A helical minibinder for a Bacteroidota tRNA synthetase domain protein

A surface that mixes oily side chains with charges and open backbone poses a double problem: a partner must cover the nonpolar groups without leaving the polar ones cut off from both water and hydrogen bonds. One such surface lies on the target here, a methionyl/leucyl tRNA synthetase domain-containing protein from Bacteroidota.

The target sequence, possibly a single domain: MEKYISLSVKCPFCGRSLMDHEELIHGKPSIKLNIQTKNNRGTIYLCSIYECYDYKTEESLTENEIVEFSCPHCNKVLNTKDMCQTCNAPMVSLLLKTGGKVSLCSRTGCANHYVAFEDLSTELRKFYETFGS

The starting binder, 86 residues long: NNYYEIEIKEILKEIEELFEELEKLKKRLKGEDRKWANKLIEAGYKRIAQVMAMGLNLKELKELLEFVEEARKLMAIYLRMQIKKQ

This is the structural model for those sequences.
Amino acid sequence: MEKYISLSVKCPFCGRSLMDHEELIHGKPSIKLNIQTKNNRGTIYLCSIYECYDYKTEESLTENEIVEFSCPHCNKVLNTKDMCQTCNAPMVSLLLKTGGKVSLCSRTGCANHYVAFEDLSTELRKFYETFGS
Amino acid sequence: NNYYEIEIKEILKEIEELFEELEKLKKRLKGEDRKWANKLIEAGYKRIAQVMAMGLNLKELKELLEFVEEARKLMAIYLRMQIKKQ
């Protein structure tokens, strides 16, 4: 790819944008989520760039700790019942604004993250129907 | 002469650049993916013309810019995923 691709994500429950335009990572809006660990509560800002796993948080995260993620708008827990194939921690699921989903592992230090589409033509058709008709 | 008009011209140029990128990405798609990419691009051109005919609404242009950028991101990610699987 010639360019970095900044993902735009939203909460699967309330549909509100999770993008934070004040906290930038690599010059792009970050993905803002609430976190709960064993000893801490706080906020995490994730890099929105496809295949970039950098993050910023003021909380002290313990390596290999499972983190509970929640939407900062509706407070719904985003951890799912789907388990990480690498480390067996719950996966966290977000929706792409454009359709499709982003999955990331809830265990600190695990790099098992992915983007999934059912079908590109279907997603492009949805854009056309929302915008072009 | 007025900043509103200057901002509109800048957004239109950005939208034009995004459509050029969409055309390049579309050429790398095949079948139904390419068909729907074409339809989206054509709808985008029609929407720009409608907005300009209605007197250049900045809010409508910003919304169009957002949609076109998101379509670009979707196509680019998909193509990157196809290369990675090879």

The site includes a target helix bearing Leu120, Leu124, Phe127, Tyr128 and Phe131, a strand bearing Phe117, and loops bearing Ile5, Tyr50, Glu51 and Lys97. The binder meets it mainly with its second and third helices. All structures and effects on binding described here are computed, not measured. Each step alters the parent sequence, the best design up to that point.

Step 1. The binder receives glycine in place of Ala43, methionine in place of both Glu70 and Arg80, and tyrosine in place of Leu74. Ala43 touches the target's Tyr128, Glu70 its Lys97, Thr98 and Phe127, Arg80 its Tyr50, and Leu74 a patch including its Phe117 and Leu120. The set is computed to be strongly unfavorable, and no reliable binding geometry emerges. Tyrosine may crowd the patch and glycine may loosen helix 2, but neither effect is isolated.

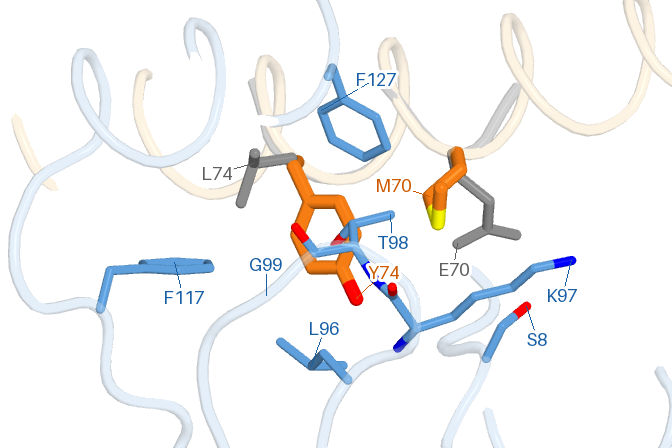
Tyrosine in place of Leu74 and methionine in place of Glu70 are overlaid on the parent's pose, with old side chains gray, new ones orange and target residues, including Thr98, Phe117 and Phe127, blue. These views use one predicted model apiece and draw its polar contacts as dashes; only those that persist from model to model count as bonds in the text.

Step 2. Lysine goes in place of Met52, a helix 2 residue with no lasting target contact. The swap is computed to be neutral and is not kept. Lysine likewise stays off the target, which probably explains the indifference, although binder Arg80 gains a hydrogen bond to the backbone of target Glu2.

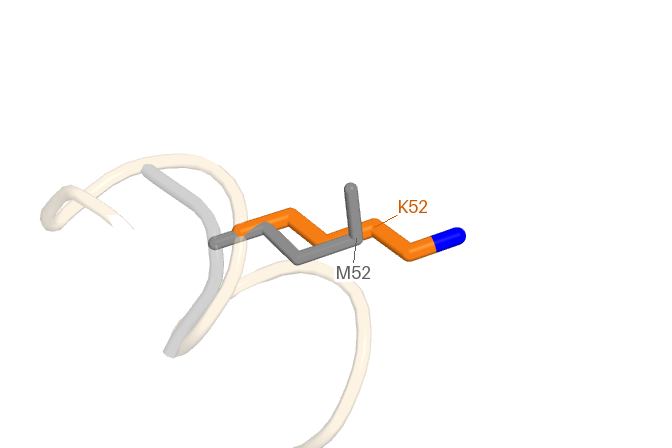
Lysine in place of Met52 is shown with the parent overlaid on the new pose and no target residue nearby.

Step 3. This step puts glutamate in place of Asn38, glutamine in place of Lys46, lysine in place of Ala71 and phenylalanine in place of Leu79. Ala71, on helix 3, grazes target Phe127; the others make no regular contact. Computed to be strongly favorable, the combination becomes the parent sequence. Lys71 lies against target Phe127, and the binder shifts, bringing its Glu17 and Leu18 to target Lys3 while its Leu29 and Asp33 leave target Leu120. Binder Asp33 also escapes the like charge of target Asp119. Better cover of the aromatic ring and less repulsion may both help, though no single swap can be credited.

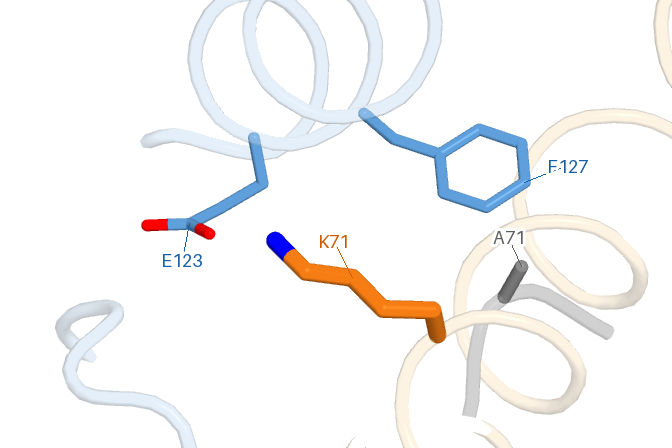
Lysine in place of Ala71 is shown with target Glu123 and Phe127.

Step 4. Arginine is tried in place of Leu61, on helix 3 and outside the interface. The change is computed to be favorable and is carried forward. Arg61 has no stable target partner either. Elsewhere, binder Trp36 gains contact with target Arg125, and binder Lys39 and Ala43 with target Tyr128, while others lapse, including that of binder Leu40 with the same tyrosine. These exchanges do not clearly explain the gain.

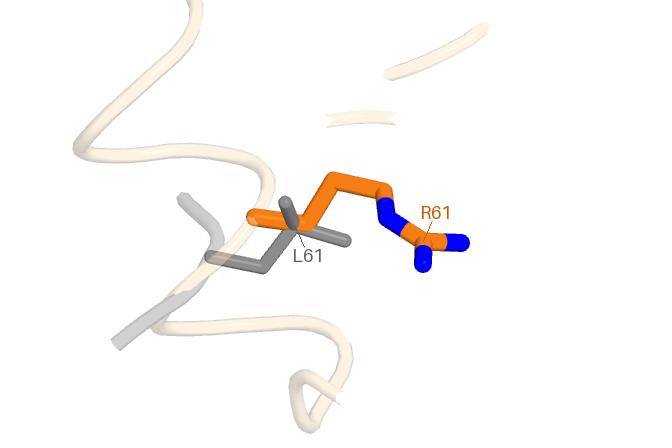
Arginine in place of Leu61 is shown with no target residue close enough to draw.

Step 5. The swaps are methionine in place of Glu17, tyrosine in place of Glu66, isoleucine in place of Lys71 and threonine in place of Tyr78. In this parent Glu17 has no steady partner, Glu66 pairs with target Lys97, and Tyr78 covers target Leu120, Ser121 and Leu124. Lys71 touches the target's Phe127, pairs with its Glu123 and hydrogen-bonds to its Thr98 backbone. The result is computed to be strongly unfavorable, without a dependable pose. Removing salt bridges along with a broad aromatic contact is a plausible cause.

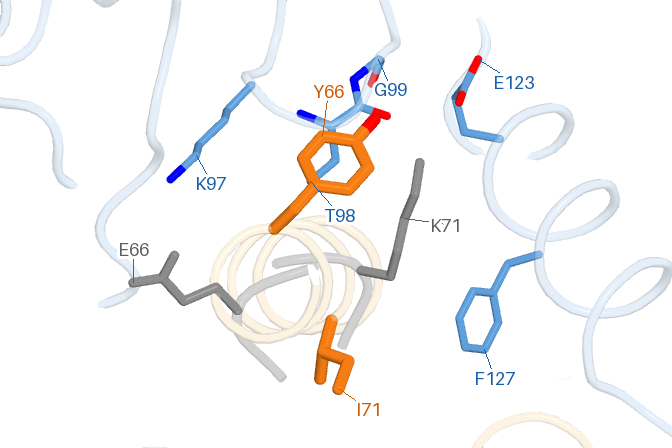
Isoleucine in place of Lys71 and tyrosine in place of Glu66 are overlaid on the parent's pose near target Lys97, Glu123 and Phe127.

Step 6. Phenylalanine enters in place of both Gly44 and Arg47, leucine in place of Gln50 and aspartate in place of Arg80. Gly44 brushes target Phe127; Arg47 and, faintly, Gln50 meet target Phe131; Arg80 touches the target's Ile5 and hydrogen-bonds to its Lys3 backbone. Together these are computed to be strongly unfavorable. Both new rings reach target Phe127, which binder Lys71 no longer covers, and binder Leu74 loses target Phe117. Asp80 hydrogen-bonds to target Tyr50 but sits near target Glu51. Displaced packing and charge repulsion may both contribute.

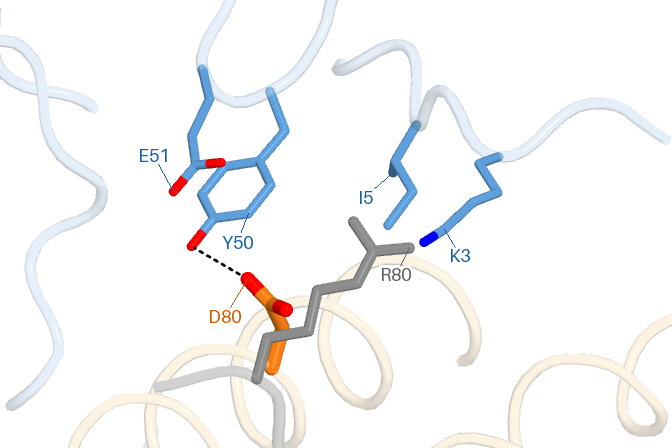
Aspartate in place of Arg80 is shown with target Lys3, Ile5, Tyr50 and Glu51.

Step 7. The binder takes glutamate in place of Met54, aspartate in place of Glu70, tyrosine in place of Lys71 and valine in place of Ile77. Met54 lies in a loop off the interface, Glu70 touches target Thr98, and Lys71 links target Thr98, Glu123 and Phe127. Ile77 nestles among target Ile5, Tyr50, Phe117 and Leu120. The variant is computed to be highly unfavorable and cannot be placed with confidence. Losing lysine's polar bonds while underfilling a nonpolar pocket could account for this.

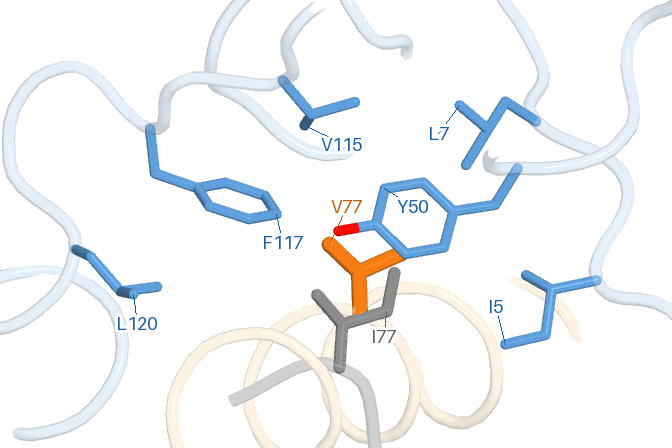
Valine in place of Ile77 is shown with target Ile5, Tyr50, Phe117 and Leu120.

Step 8. Leucine goes in place of both Glu20 and Glu70, and valine in place of both Ala43 and Ile77. Glu20 has no regular partner, Glu70 meets target Thr98, Ala43 abuts target Phe127 and Tyr128, and Ile77 fills its pocket. This group is computed to be strongly unfavorable, leaving the geometry uncertain. Valine may be too bulky at one position and too small at the other.

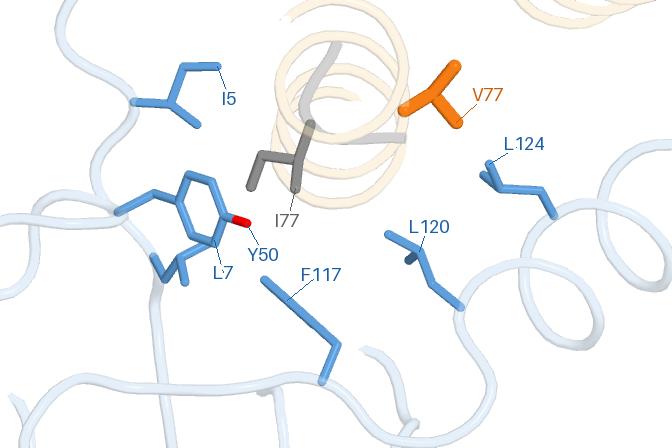
Valine in place of Ile77 is overlaid on the parent's pose among target Ile5, Leu7, Tyr50 and Phe117.

Step 9. The step brings leucine in place of Glu17, methionine in place of Lys39, asparagine in place of Lys71 and phenylalanine in place of Ile77. Glu17 is unengaged, Lys39 rests on target Tyr128, Lys71 pairs with target Glu123, and Ile77 occupies the pocket beside target Phe117. The computed effect is strongly unfavorable, with no trustworthy complex. Asparagine cannot keep the salt bridge and phenylalanine may overfill the pocket, but their shares are unknown.

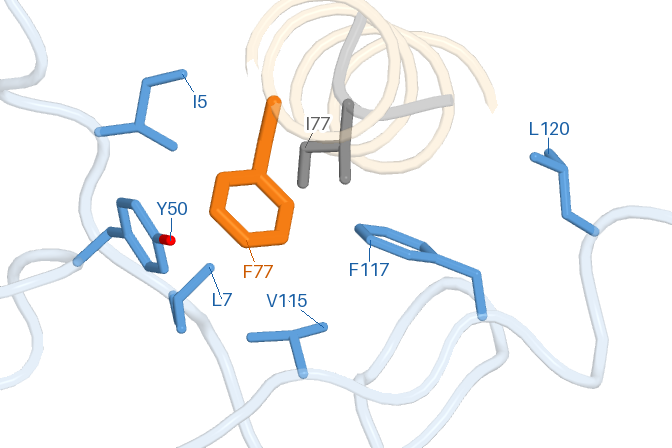
Phenylalanine in place of Ile77 is shown with target Ile5, Tyr50, Phe117 and Leu120.

Step 10. Lysine stands in place of both Ala43 and Arg80, valine in place of Phe67 and threonine in place of Lys73. Ala43 meets the target's Phe127 and Tyr128, and Phe67 its Thr98, while Lys73 and Arg80 touch its Ile5 and hydrogen-bond to nearby backbone. These swaps are computed to be highly unfavorable. Lys43 reaches target Phe131 instead, Val67 disengages, and Thr73 only skims the target. Lys80 pairs with target Glu2, apparently too little to offset the lost fit.

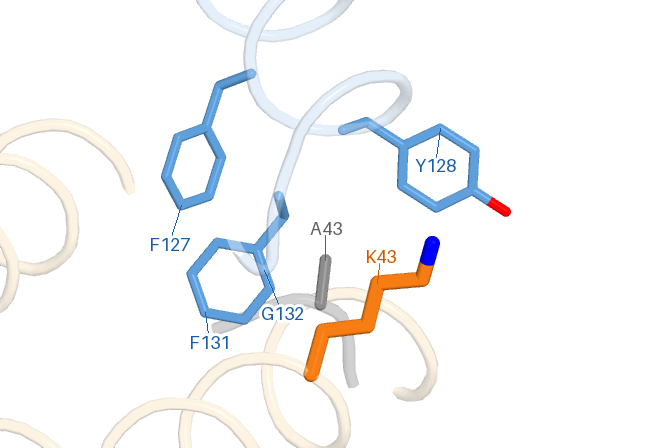
Lysine in place of Ala43 is shown with target Phe127, Tyr128 and Phe131.

Step 11. Phenylalanine is put in place of Leu18, a helix 1 residue without persistent target contact in this parent. The swap is computed to be unfavorable. The ring reaches target Lys3 and Ile5, and binder Gln46 gains a hydrogen bond to the backbone of target Ser133, so the contacts leave the decline unexplained.

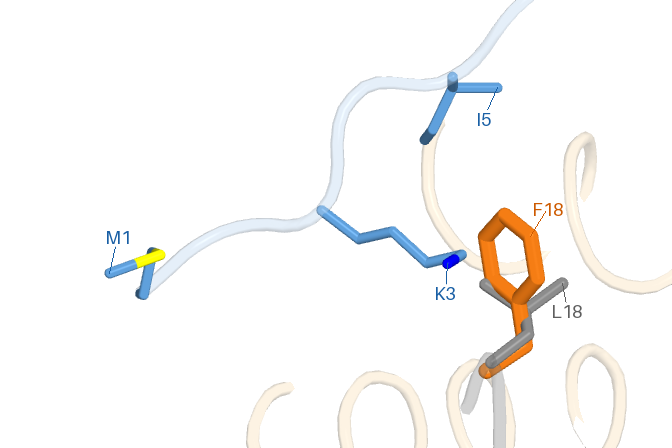
Phenylalanine in place of Leu18 is shown with target Met1, Lys3 and Ile5.

Step 12. Glutamate comes in place of Arg80, which contacts the target's Ile5 and Lys3 backbone. The charge reversal is computed to be neutral, and the parent sequence stands. Glu80 touches target Met1 instead, suggesting that the arginine's contacts are replaceable.

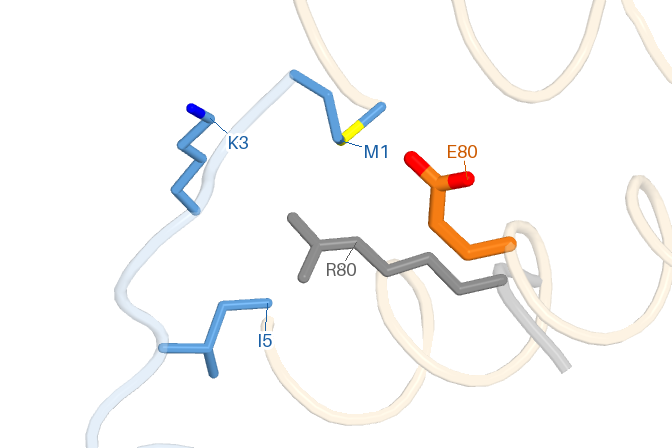
Glutamate in place of Arg80 is shown with target Met1, Lys3 and Ile5.

Step 13. Helix 2 receives proline in place of Lys39, which lies against target Tyr128. This is computed to be strongly unfavorable. Pro39 and binder Ala43 both lose the tyrosine, and binder Lys71 loses its hydrogen bond to target Thr98. Proline lacks the amide hydrogen that a helix needs, so a distortion probably spreads across the interface.

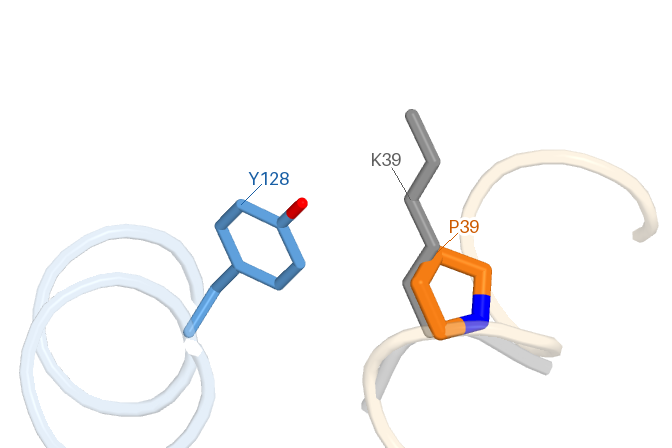
Proline in place of Lys39 is shown with target Tyr128.

Step 14. The sole swap is tryptophan in place of Ile77, the residue enclosed by target Ile5, Tyr50, Phe117 and Leu120. It is computed to be unfavorable by a wide margin. The indole touches target Leu7 and Tyr50 but misses the rest of the pocket, probably because it is too large to enter.

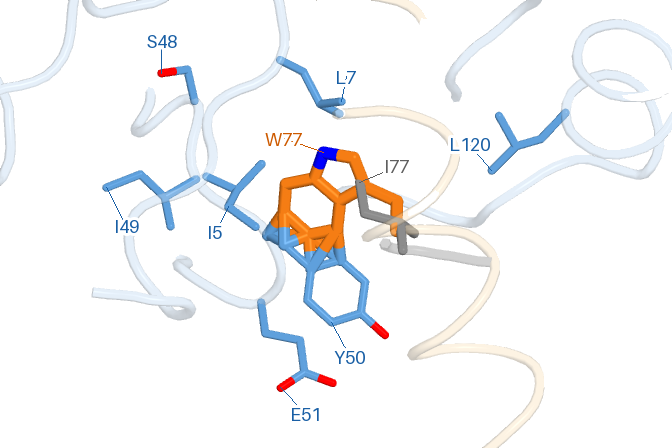
Tryptophan in place of Ile77 is shown with target Ile5, Leu7, Tyr50 and Leu120.

Step 15. Glutamate is tried in place of Ile77, in the same nonpolar pocket. The computed outcome is strongly unfavorable, and no convincing pose remains. A carboxylate would presumably have to shed water here with no countercharge to compensate.

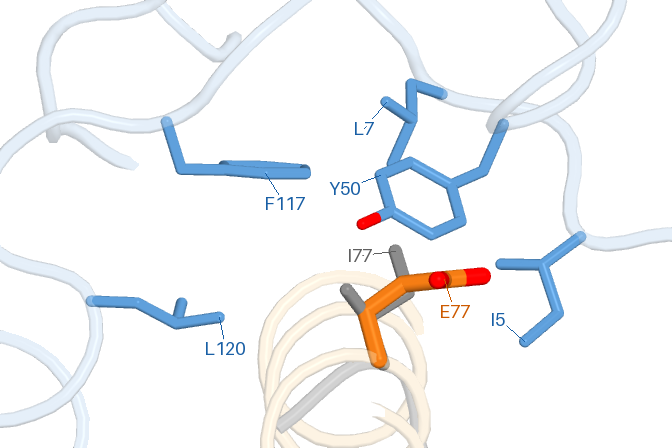
Glutamate in place of Ile77 is overlaid on the parent's pose among target Ile5, Tyr50, Phe117 and Leu120.

Step 16. The swaps are tryptophan in place of Glu17, glutamate in place of Lys39, glutamine in place of Leu74 and valine in place of Ile77. Glu17 is free, Lys39 meets target Tyr128, and Leu74 covers target Leu96, Phe117 and Leu120, beside the pocket that Ile77 fills. The set is computed to be strongly unfavorable, with no well-defined complex. A polar amide next to a shortened side chain may weaken the nonpolar center of the interface, though the causes cannot be separated.

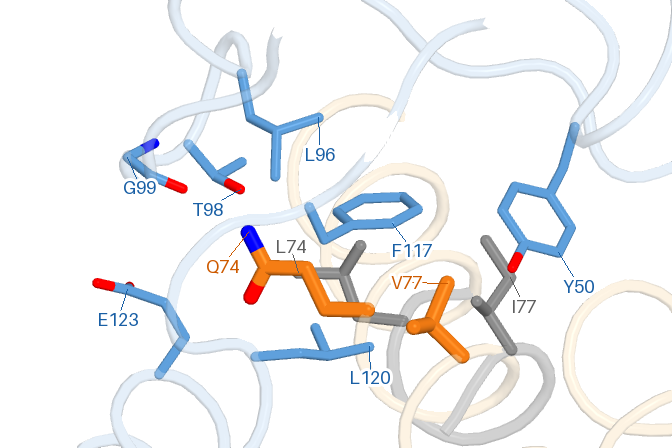
Valine in place of Ile77 and glutamine in place of Leu74 are overlaid on the parent's pose near target Tyr50, Leu96, Phe117 and Leu120.

The best design is that of step 4, carrying Glu38, Gln46, Arg61, Lys71 and Phe79. It is computed to be far more favorable than the start, and its interface is predicted with confidence.

Its sequence: NNYYEIEIKEILKEIEELFEELEKLKKRLKGEDRKWAEKLIEAGYQRIAQVMAMGLNLKERKELLEFVEEKRKLMAIYFRMQIKKQ

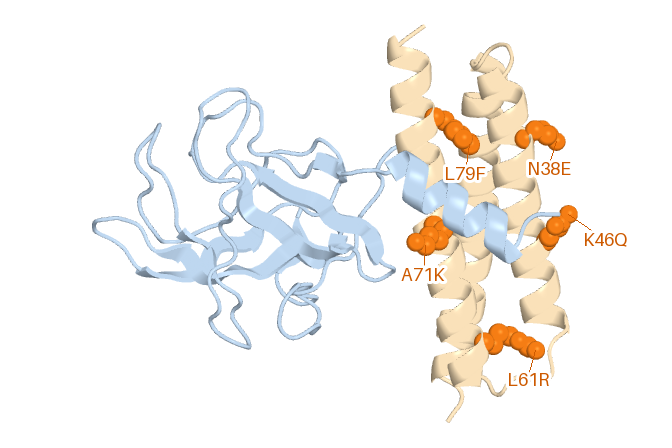
The final complex is shown with the target pale blue, the binder pale orange and side chains that differ from the start as orange spheres.

The predictions favor a binder that lays medium-sized aliphatic side chains, Leu74 and Ile77, over target Phe117 and Leu120. The evidence is clearest at binder position 77, where either great bulk or negative charge is costly; valine and phenylalanine appear there only in unfavorable combinations. Around this center, the favored binder has a long cationic Lys71 spanning target Thr98, Glu123 and Phe127, an aromatic Tyr78 on the target helix, and Lys73 bonded to the backbone of target Ser6. Its Glu66 and Lys84 pair with target Lys97 and Glu51, respectively, although none of these surrounding positions is varied alone.

The predictions also favor an unbroken helix 2, with binder Trp36, Lys39 and a small Ala43 around target Tyr128, while binder position 80 accepts either arginine or glutamate. They disfavor proline at binder position 39, phenylalanine at 18, and combinations that strip away the polar bonds bordering the nonpolar center.